User: The target is an acyltransferase from Gammaproteobacteria.

Target sequence: MTFEEFIALVELKGGKVIGKPSIWKSVKIDLRGLNSNFEFHENSKIDNLTLVDYGGNNNIKIGKYSKVNGLIKIGRKCNLKIGSNFSSTGGMKLHLSESSDIIIGDNCMFGIDINIYNHDYHPIFSIDTGERLNFSKSVYLEDHIWLANKTTILKGVTISTGSVIGIGSVVSKDIPPNSIAVGNPAIVVKSGITWDRASLNTSHLDGIKHFDEI

Starting minibinder: SDFDDLLDPDEDLAHFREAMADEDGDLTPAEKLQIALAWAEVMARMGPKGEGVIAELLEIFEESLAR

Predicted complex (target, then binder):
Amino acid sequence: MTFEEFIALVELKGGKVIGKPSIWKSVKIDLRGLNSNFEFHENSKIDNLTLVDYGGNNNIKIGKYSKVNGLIKIGRKCNLKIGSNFSSTGGMKLHLSESSDIIIGDNCMFGIDINIYNHDYHPIFSIDTGERLNFSKSVYLEDHIWLANKTTILKGVTISTGSVIGIGSVVSKDIPPNSIAVGNPAIVVKSGITWDRASLNTSHLDGIKHFDEI
Amino acid sequence: SDFDDLLDPDEDLAHFREAMADEDGDLTPAEKLQIALAWAEVMARMGPKGEGVIAELLEIFEESLAR
């Protein structure tokens, strides 16, 4: 659908659109809910995105210079916020429900086929108490986070600033800042690190022209 | 991407149950009906896979209006 068709659909369903991405290409939107709001900041780019809004009252915000693609499945009363300078290579899937959020900070870099779940789709109960054990919980990625290809982030996880998650990992616990975590479940294997988008053939941090701390 | 492979009716029904539960009471009966009709339209367009769950959608919707 075109961006103008998207605005018309959102407004028909009682929501609003603020701002306009600089790229809007190959976008499919399915709004089954009511009253969901969308906000696009300067030079945000939406290319090859499918979004399904199941229950409405959702808020989606895309920060400046961010490139968003993949599949967004959003239930009801959820906030999806993506900060500035975000990128995803492709195949990203974000799953939100039960008034729980996915919040992604600035300068995050996602590889291919990243999955983030803030919920489990189905309840799990204690046999002894009858109580539900697996309520949805927000996921927080702070700033400057690199998720390598095929990483999965589970509900209630916070990944702190500067950290890297190794290829194919499943993150079920919080990750401290400036750390490399790998595996299923992911565990910290190195601390005191940083990373940059700089290409190969870089041997020292001082040689990086775009290091954010300078 | 393959939209039909990504739309599982059982996962979709979990989202519909959430919306109809409306724990905070934010939806009027008319708004619940608008949502239910949008869902039924989408399920009908999925062919046999989606059509197979329309009766369950109606049950969930009717239960949500009971008291």
């Amino acid at each position: 659908m075109t961006f103008e068709e998207f605005i018309a659909l959102v407004e028909l369903k009682g929501g609003k659109v603020i701002g306009k991405p600089s790229i809007w290409k190959s976008v499919k939107i399915d709004l089954r809910g009511l009253n969901s709001n969308f906000e696009f900041h300067e030079n945000s780019k939406i290319d090859n995105l499918t979004l399904v809004d199941y229950g409405g009252n959702n808020n989606i915000k895309i920060g400046k210079y961010s490139k968003v693609n993949g599949l967004i499945k959003i239930g009801r009363k959820c906030n999806l916020k993506i900060g500035s300078n975000f990128s995803s290579t492709g195949g990203m899937k974000l799953h939100l429900s039960e008034s729980s959020d996915i919040i992604i900070g600035d300068n995050c870099m996602f590889g291919i086929d990243i999955n983030i779940y803030n919920h489990d789709y189905h309840p799990i109960f204690s046999i002894d108490t009858g109580e539900r054990l697996n309520f949805s919980k927000s996921v927080y990625l702070e700033d400057h986070i690199w998720l390598a290809n095929k990483t999965t982030i589970l509900k209630g996880v916070t990944i702190s600033t500067g950290s890297v998650i190794g290829i194919g990992s499943v993150v079920s616990k919080d990750i401290p800042p400036n750390s490399i975590a790998v595996g299923n479940p992911a565990i910290v294997v190195k601390s005191g690190i940083t990373w940059d988008r700089a290409s190969l053939n870089t041997s020292h941090l001082d040689g990086i022209k775009h290091f954010d701390e300078i | 991407s393959d939209f039909d492979d990504l739309l599982d009716p059982d996962e979709d029904l979990a989202h519909f149950r959430e919306a109809m539960a409306d724990e905070d009471g934010d939806l009027t009966p008319a708004e619940k009906l608008q949502i239910a009709l949008a869902w039924a339209e989408v399920m009908a367009r999925m062919g046999p896979k989606g059509e197979g769950v329309i009766a369950e959608l109606l049950e969930i919707f009717e239960e949500s209006l009971a008291r």

Model: Every structure and binding effect discussed here is predicted by computer, not measured.

User: How do the binder mutations E11G, E31R and M43G together affect binding?

Model: Predicted binding suffers badly, so the starting design stays. In it, binder E11 forms a salt bridge with target K73 and rests against target Y121, E31 lies against target L34, and M43 only grazes target R32. The mutant cannot be placed reliably. Losing the salt bridge and putting flexible glycines into both helices may each contribute.

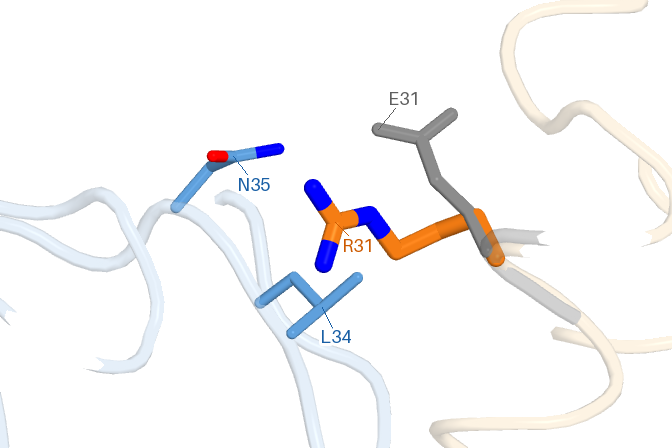
E31R overlaid on the earlier pose, with the old side chain gray, the new one orange, and target L34 and N35 blue. The close-ups each come from a single predicted structure, whose polar contacts are dashed; only those that persist from model to model count as bonds in the text.

User: Would L6V, Q34E and W39H tighten or loosen the grip on the target?

Model: Loosen it greatly, the prediction says. Beforehand, binder L6 touches target L71 and makes a backbone hydrogen bond to K73, while Q34 meets target L34. Binder W39 lies against target R32 and Y54 and bonds to the latter's backbone. No dependable binding position emerges, so the cause is unclear.

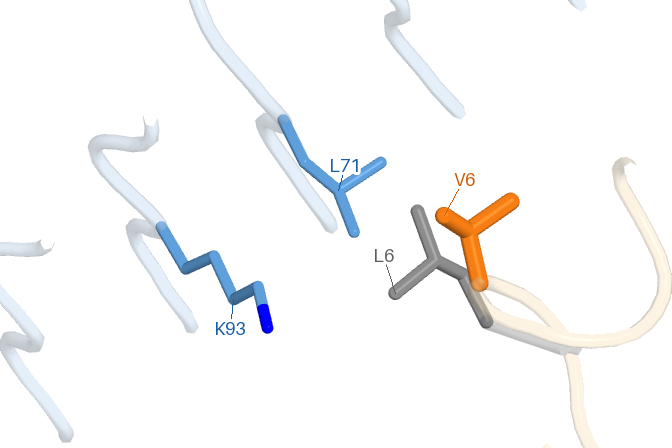
L6V overlaid on the earlier pose, near target L71 and K93.

User: Should H15F be avoided?

Model: No, it boosts predicted binding and gives the best design so far. In the binder's first helix, H15 touches target Y54 and Y121 and hydrogen-bonds to S97. Phenylalanine gives up that bond but contacts all of them, plus target K73, I74, G75 and H119. This tyrosine-flanked site seems to prefer nonpolar packing to a polar ring. Elsewhere, binder L6 shifts from target L71 to T50, and binder D12 gains a salt bridge to target K73.

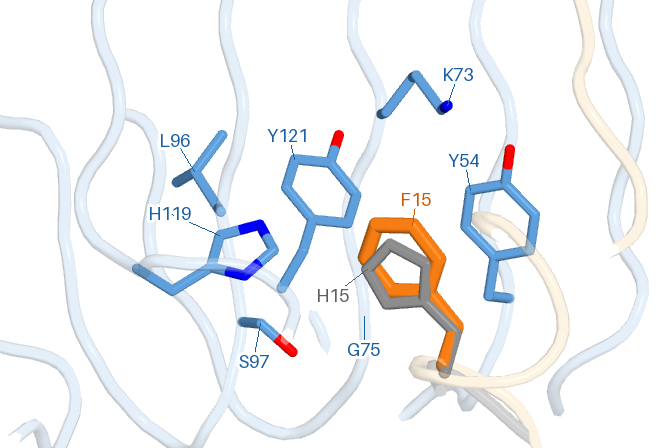
H15F among target Y54, K73, G75, S97, H119 and Y121.

User: With F15 in place, what is the effect of F3W, E11K and M43H?

Model: Modelled binding suffers severely, and the mutations are dropped. The binder sits differently: its residue 3 leaves target K28, D30 and T50 for E5 and A8, and neither K11 nor H43 keeps a stable contact. Reversing the charge that pairs with target K73 is a plausible cause, though this mutant does not isolate it.

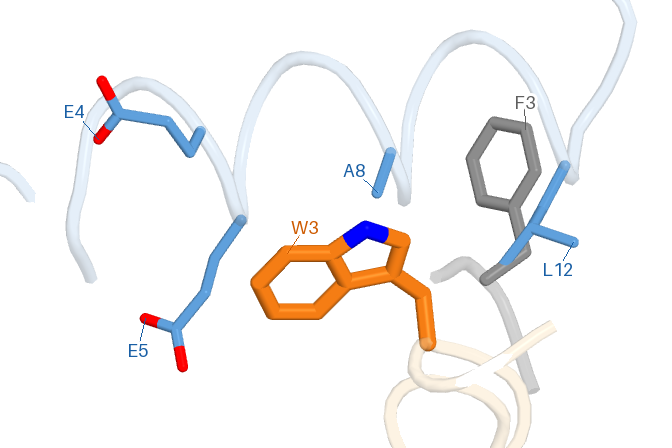
F3W near target E5 and A8, with the old binder overlaid on the new pose.

User: Would L6V, A14F and W39F strengthen or weaken the hold?

Model: They are predicted to strengthen it, and all three join H15F in the best design so far. Binder A14 hardly reaches target Y121, whereas F14 lies against S97, H119 and Y121. Binder V6 trades target T50 for L71 and a backbone hydrogen bond to K73. Binder F39 still meets target R32 and Y54, without tryptophan's hydrogen bond, and binder D12 loses its links to target Y54 and K73. The added ring at 14 may drive the gain, but the credit cannot be separated.

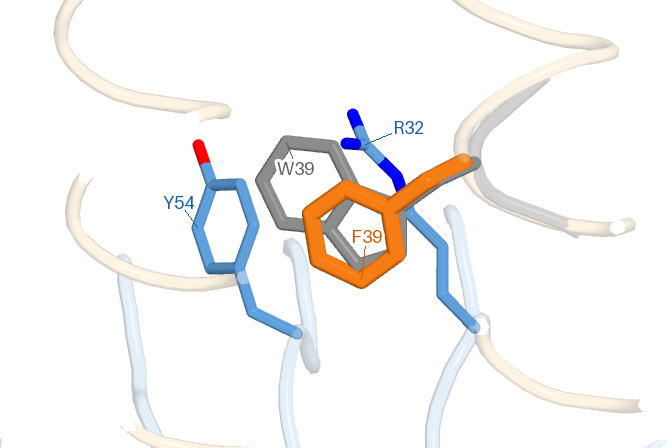
W39F beside target R32 and Y54.

User: Should the combination of F14P, E18F and A19G be avoided?

Model: Yes, predicted binding drops sharply, with no trustworthy placement. Besides removing the binder's F14 ring, it removes E18, which hydrogen-bonds to target S97 and the backbone of R76 and E98. Binder A19 only brushes target G55 and R76, but proline and glycine could both destabilise the first helix.

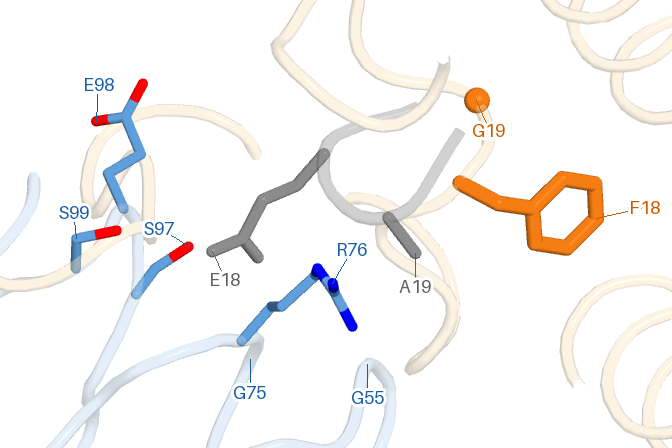
E18F and A19G overlaid on the earlier pose, near target G55, R76, S97 and E98.

User: Characterise the effect of F3L on binding.

Model: Predicted binding is essentially unaltered, so F3 stays. From the binder's opening loop, it lies across target strand residues K28, I29, D30 and T50. Leucine keeps only D30, suggesting that the broader contact adds little.

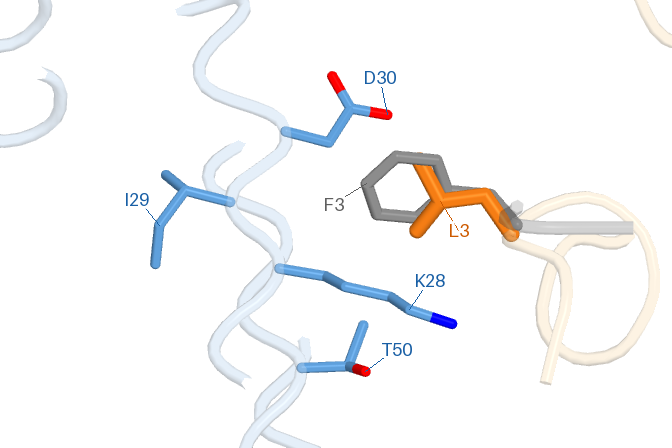
F3L beside target K28, I29, D30 and T50.

User: Would F3L with E23P and F39H tighten or loosen the grip?

Model: Likely neither, by the prediction, and the mutant is not kept. Binder L3 again touches only target D30, and loop position 23 has no lasting contact either way. Binder H39 stays against target R32 and Y54, adding hydrogen bonds to R32 and the Y54 backbone. Histidine thus appears tolerable at 39 in this setting.

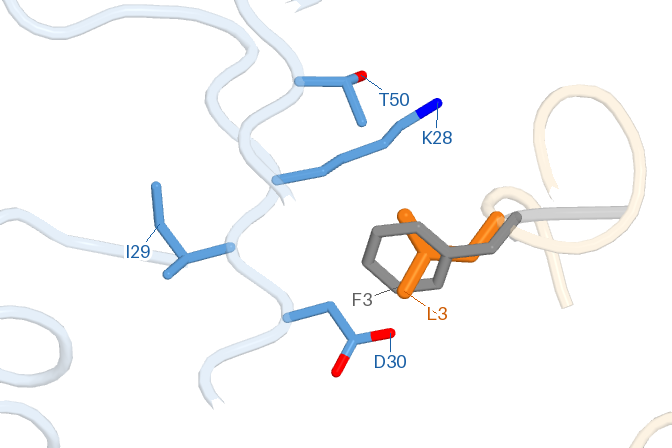
F3L in the triple mutant, with target K28, I29, D30 and T50.

User: Is D12G one to avoid?

Model: Yes, computed binding drops. Binder D12, in the first helix, forms a salt bridge with target R32. Glycine makes no stable contact, and binder L7 also loses touch with target V52. The missing charge pair probably matters, and a more flexible helix may add to the cost.

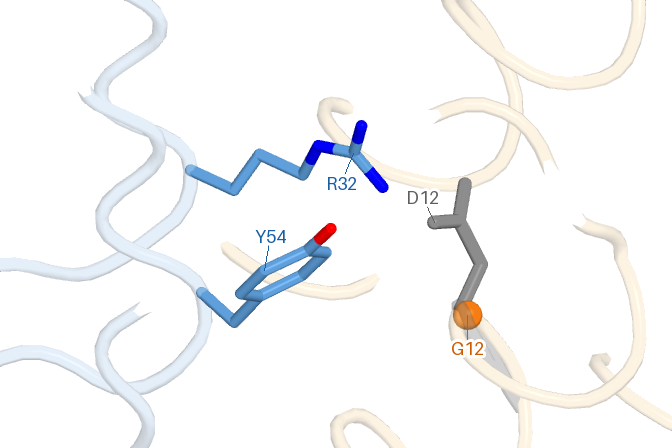
D12G near target R32 and Y54.

User: What does D12F do to binding?

Model: Predicted binding suffers greatly, so D12 stays. Phenylalanine cannot form the salt bridge to target R32 either, and its bulk may crowd the site. The mutant has no reliable pose to confirm that, but both replacements point to a preference for an acid here.

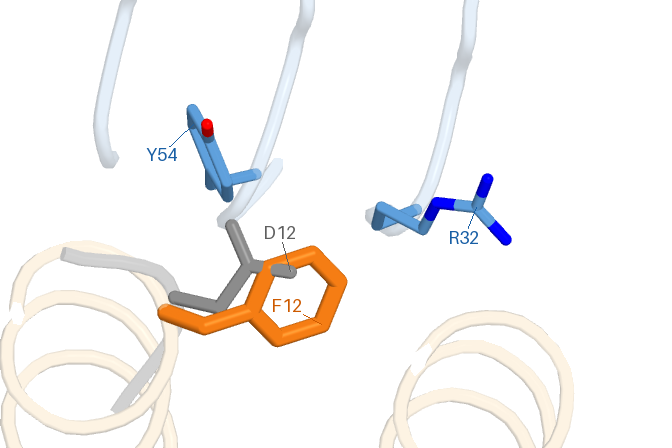
D12F near target R32 and Y54.

User: Would F14P, F15H and D26E make the grip tighter or looser?

Model: Looser, in the model. Binder P14 retains only target Y121, and H15 keeps target Y54 and Y121 but loses G75 and H119. In the binder's loop, E26 pairs with target R76 as well as K77. That extra salt bridge apparently cannot make up for reduced packing and a proline in the helix.

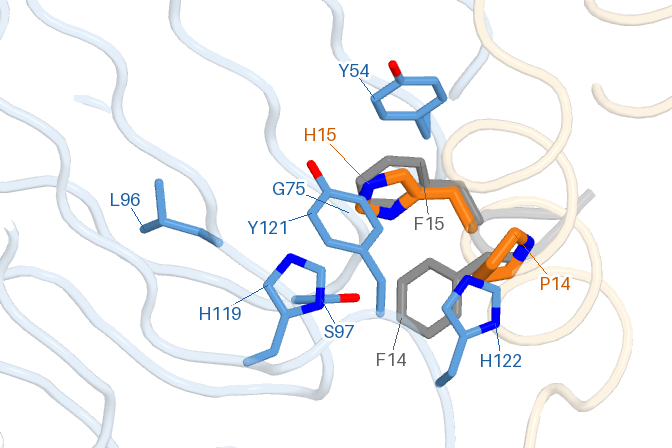
F15H and F14P among target Y54, G75, S97, H119 and Y121.

User: Should F3W on its own be avoided?

Model: Not necessarily; it is predicted to be neutral, and F3 remains. Tryptophan covers the same target residues, K28, I29, D30 and T50, so the larger ring seems to offer nothing extra. This also suggests that F3W alone does not explain the steep loss seen with E11K and M43H.

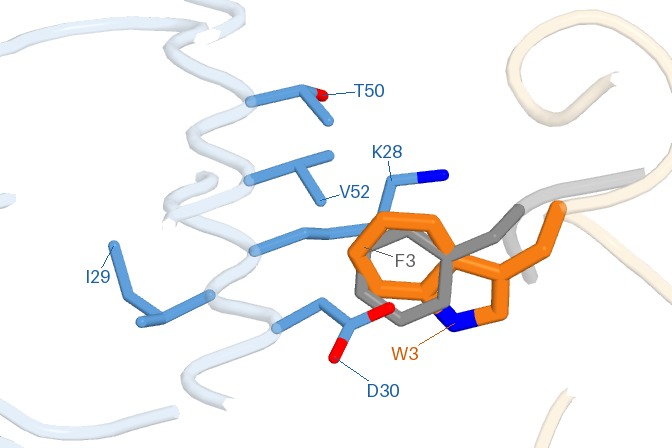
F3W beside target K28, I29, D30 and T50.

User: How does F15M affect binding?

Model: Computed binding is about the same, and F15 is retained. Methionine keeps target Y54, G75 and Y121, and touches S97 instead of H119. The site appears to want a sizeable nonpolar side chain, which need not be aromatic.

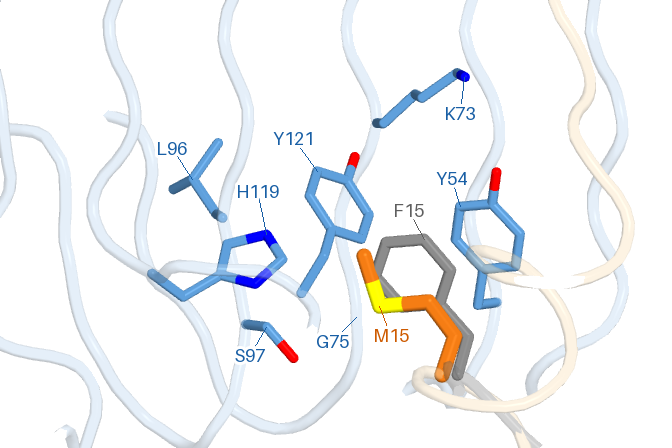
F15M among target Y54, G75, S97, H119 and Y121.

User: Would F3M tighten or loosen the hold?

Model: Neither is expected, so nothing is carried forward. Methionine reaches target K28, D30 and T50, missing only I29. Like leucine and tryptophan, it suggests that binder position 3 accepts varied hydrophobic shapes.

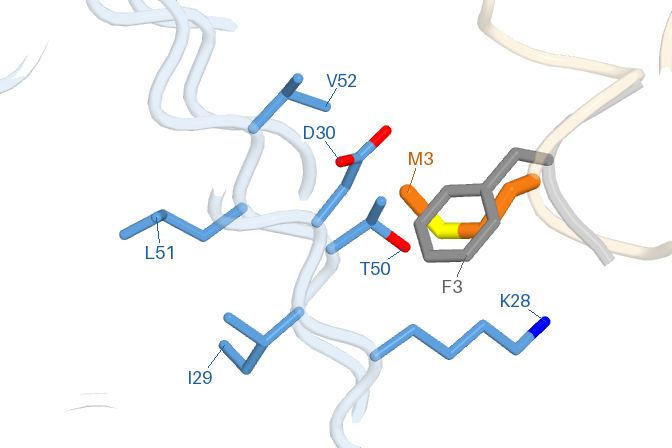
F3M near target K28, I29, D30 and T50.

User: Should E11P be avoided?

Model: Yes, predicted binding drops steeply, and the binder finds no convincing position. Proline removes the glutamate that pairs with target K73 and leans on Y121, and it may also distort the binder's backbone. Every mutant replacing E11 fares very poorly, consistent with an important salt bridge.

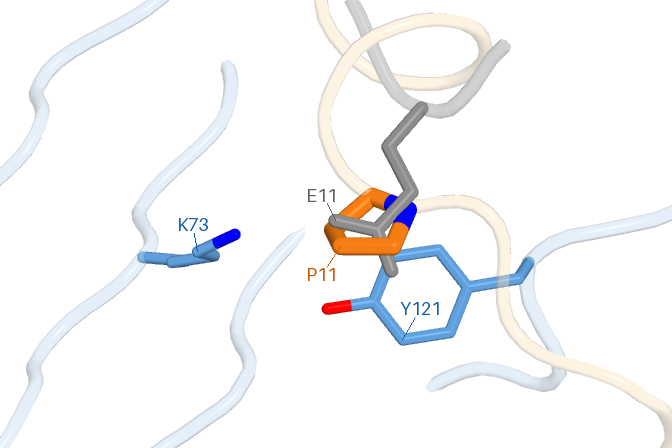
E11P beside target K73 and Y121.

User: Characterise the combined effect of F14I, A19N and L27W.

Model: Modelled binding suffers, and none is kept. Binder I14 holds target Y121 but exchanges S97 and H119 for H122. Binder N19 gains a hydrogen bond to the target's Y54 backbone, while residue 27 moves from target R76 to L34 and N57. Binder E18 also loses packing against target G75 and S97 and its bond to the R76 backbone. Any of these losses could contribute.

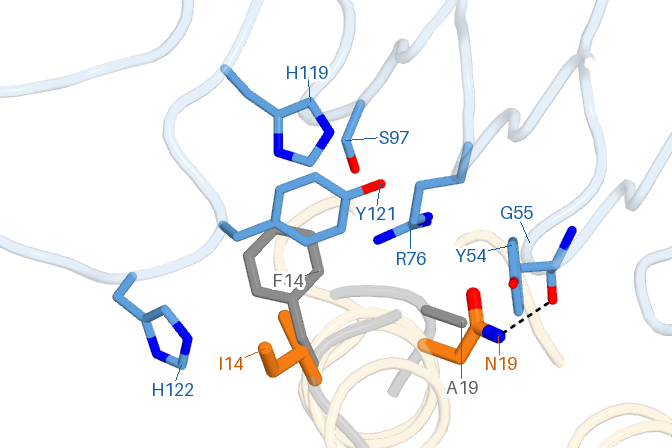
F14I and A19N among target Y54, R76, S97, H119, Y121 and H122.

User: Would L27M tighten or loosen the grip?

Model: Likely neither, according to the prediction, so L27 stays. From the loop between the binder's helices, methionine rests against target R76 as leucine does. Binder D22 loses its salt bridge to that arginine, hinting that this particular pair is dispensable.

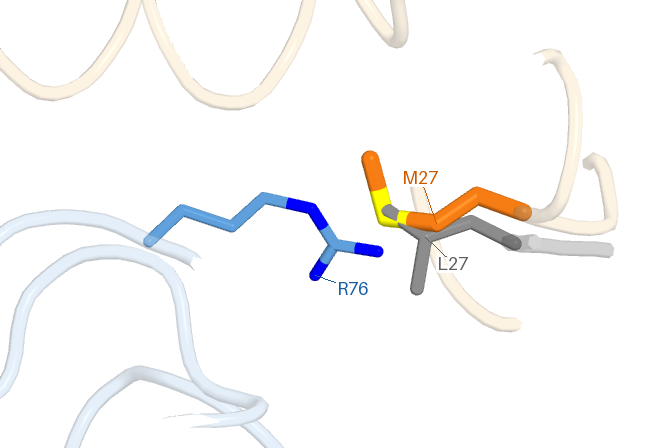
L27M beside target R76.

User: Should F14A, F15H and A38S together be avoided?

Model: Yes, predicted binding falls a long way, leaving no dependable pose. The mutant strips away both phenylalanines that meet target H119 and Y121, and puts a polar serine where binder A38 touches target R32. The lost rings are a likely cause, although serine's share is unknown.

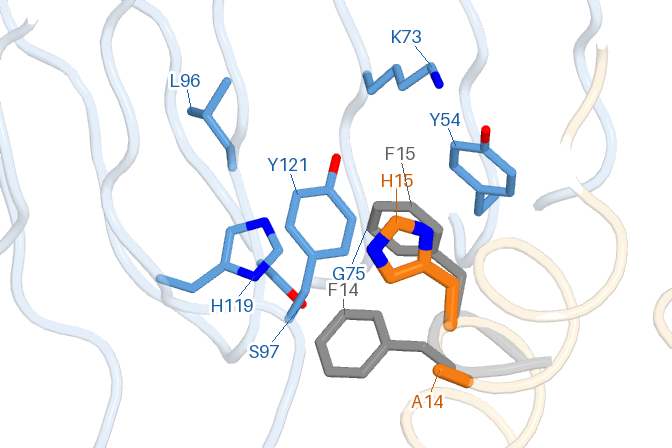
F15H and F14A overlaid on the earlier pose, among target Y54, G75, S97, H119 and Y121.

User: Which design is best overall?

Model: The one carrying L6V, A14F, H15F and W39F, which is predicted to bind far better than the start and has a confidently modelled interface.

Its sequence: SDFDDVLDPDEDLFFFREAMADEDGDLTPAEKLQIALAFAEVMARMGPKGEGVIAELLEIFEESLAR

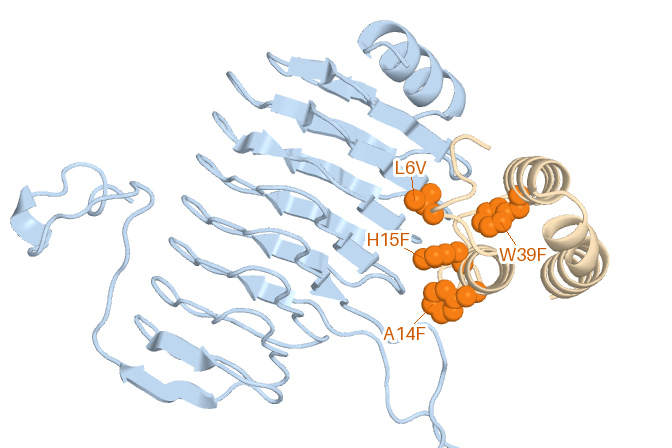
The whole final complex, with the target pale blue, the binder pale orange, and side chains that differ from the start as orange spheres.

User: What does this target want from a binder?

Model: The predictions favor a first helix combining nonpolar bulk with acids. Binder position 15 suits phenylalanine or methionine against target Y54, G75 and Y121. Phenylalanine at 14 extends that packing over target S97 and H119, though its support comes only from combined mutations. Binder E11 and D12 are worth keeping for their salt bridges to target K73 and R32, as, less certainly, is E18 for its hydrogen bonds around target S97.

Around this core, the binder's acidic loop faces target R76 and K77, and its second helix covers target R32 and L34, with a ring at 39 reaching Y54. Binder position 3 tolerates several hydrophobic side chains, and 27 takes leucine or methionine. The predictions argue against removing the acids at 11 and 12, returning to histidine at 15, and probably shrinking residue 14 or placing proline or glycine in the first helix.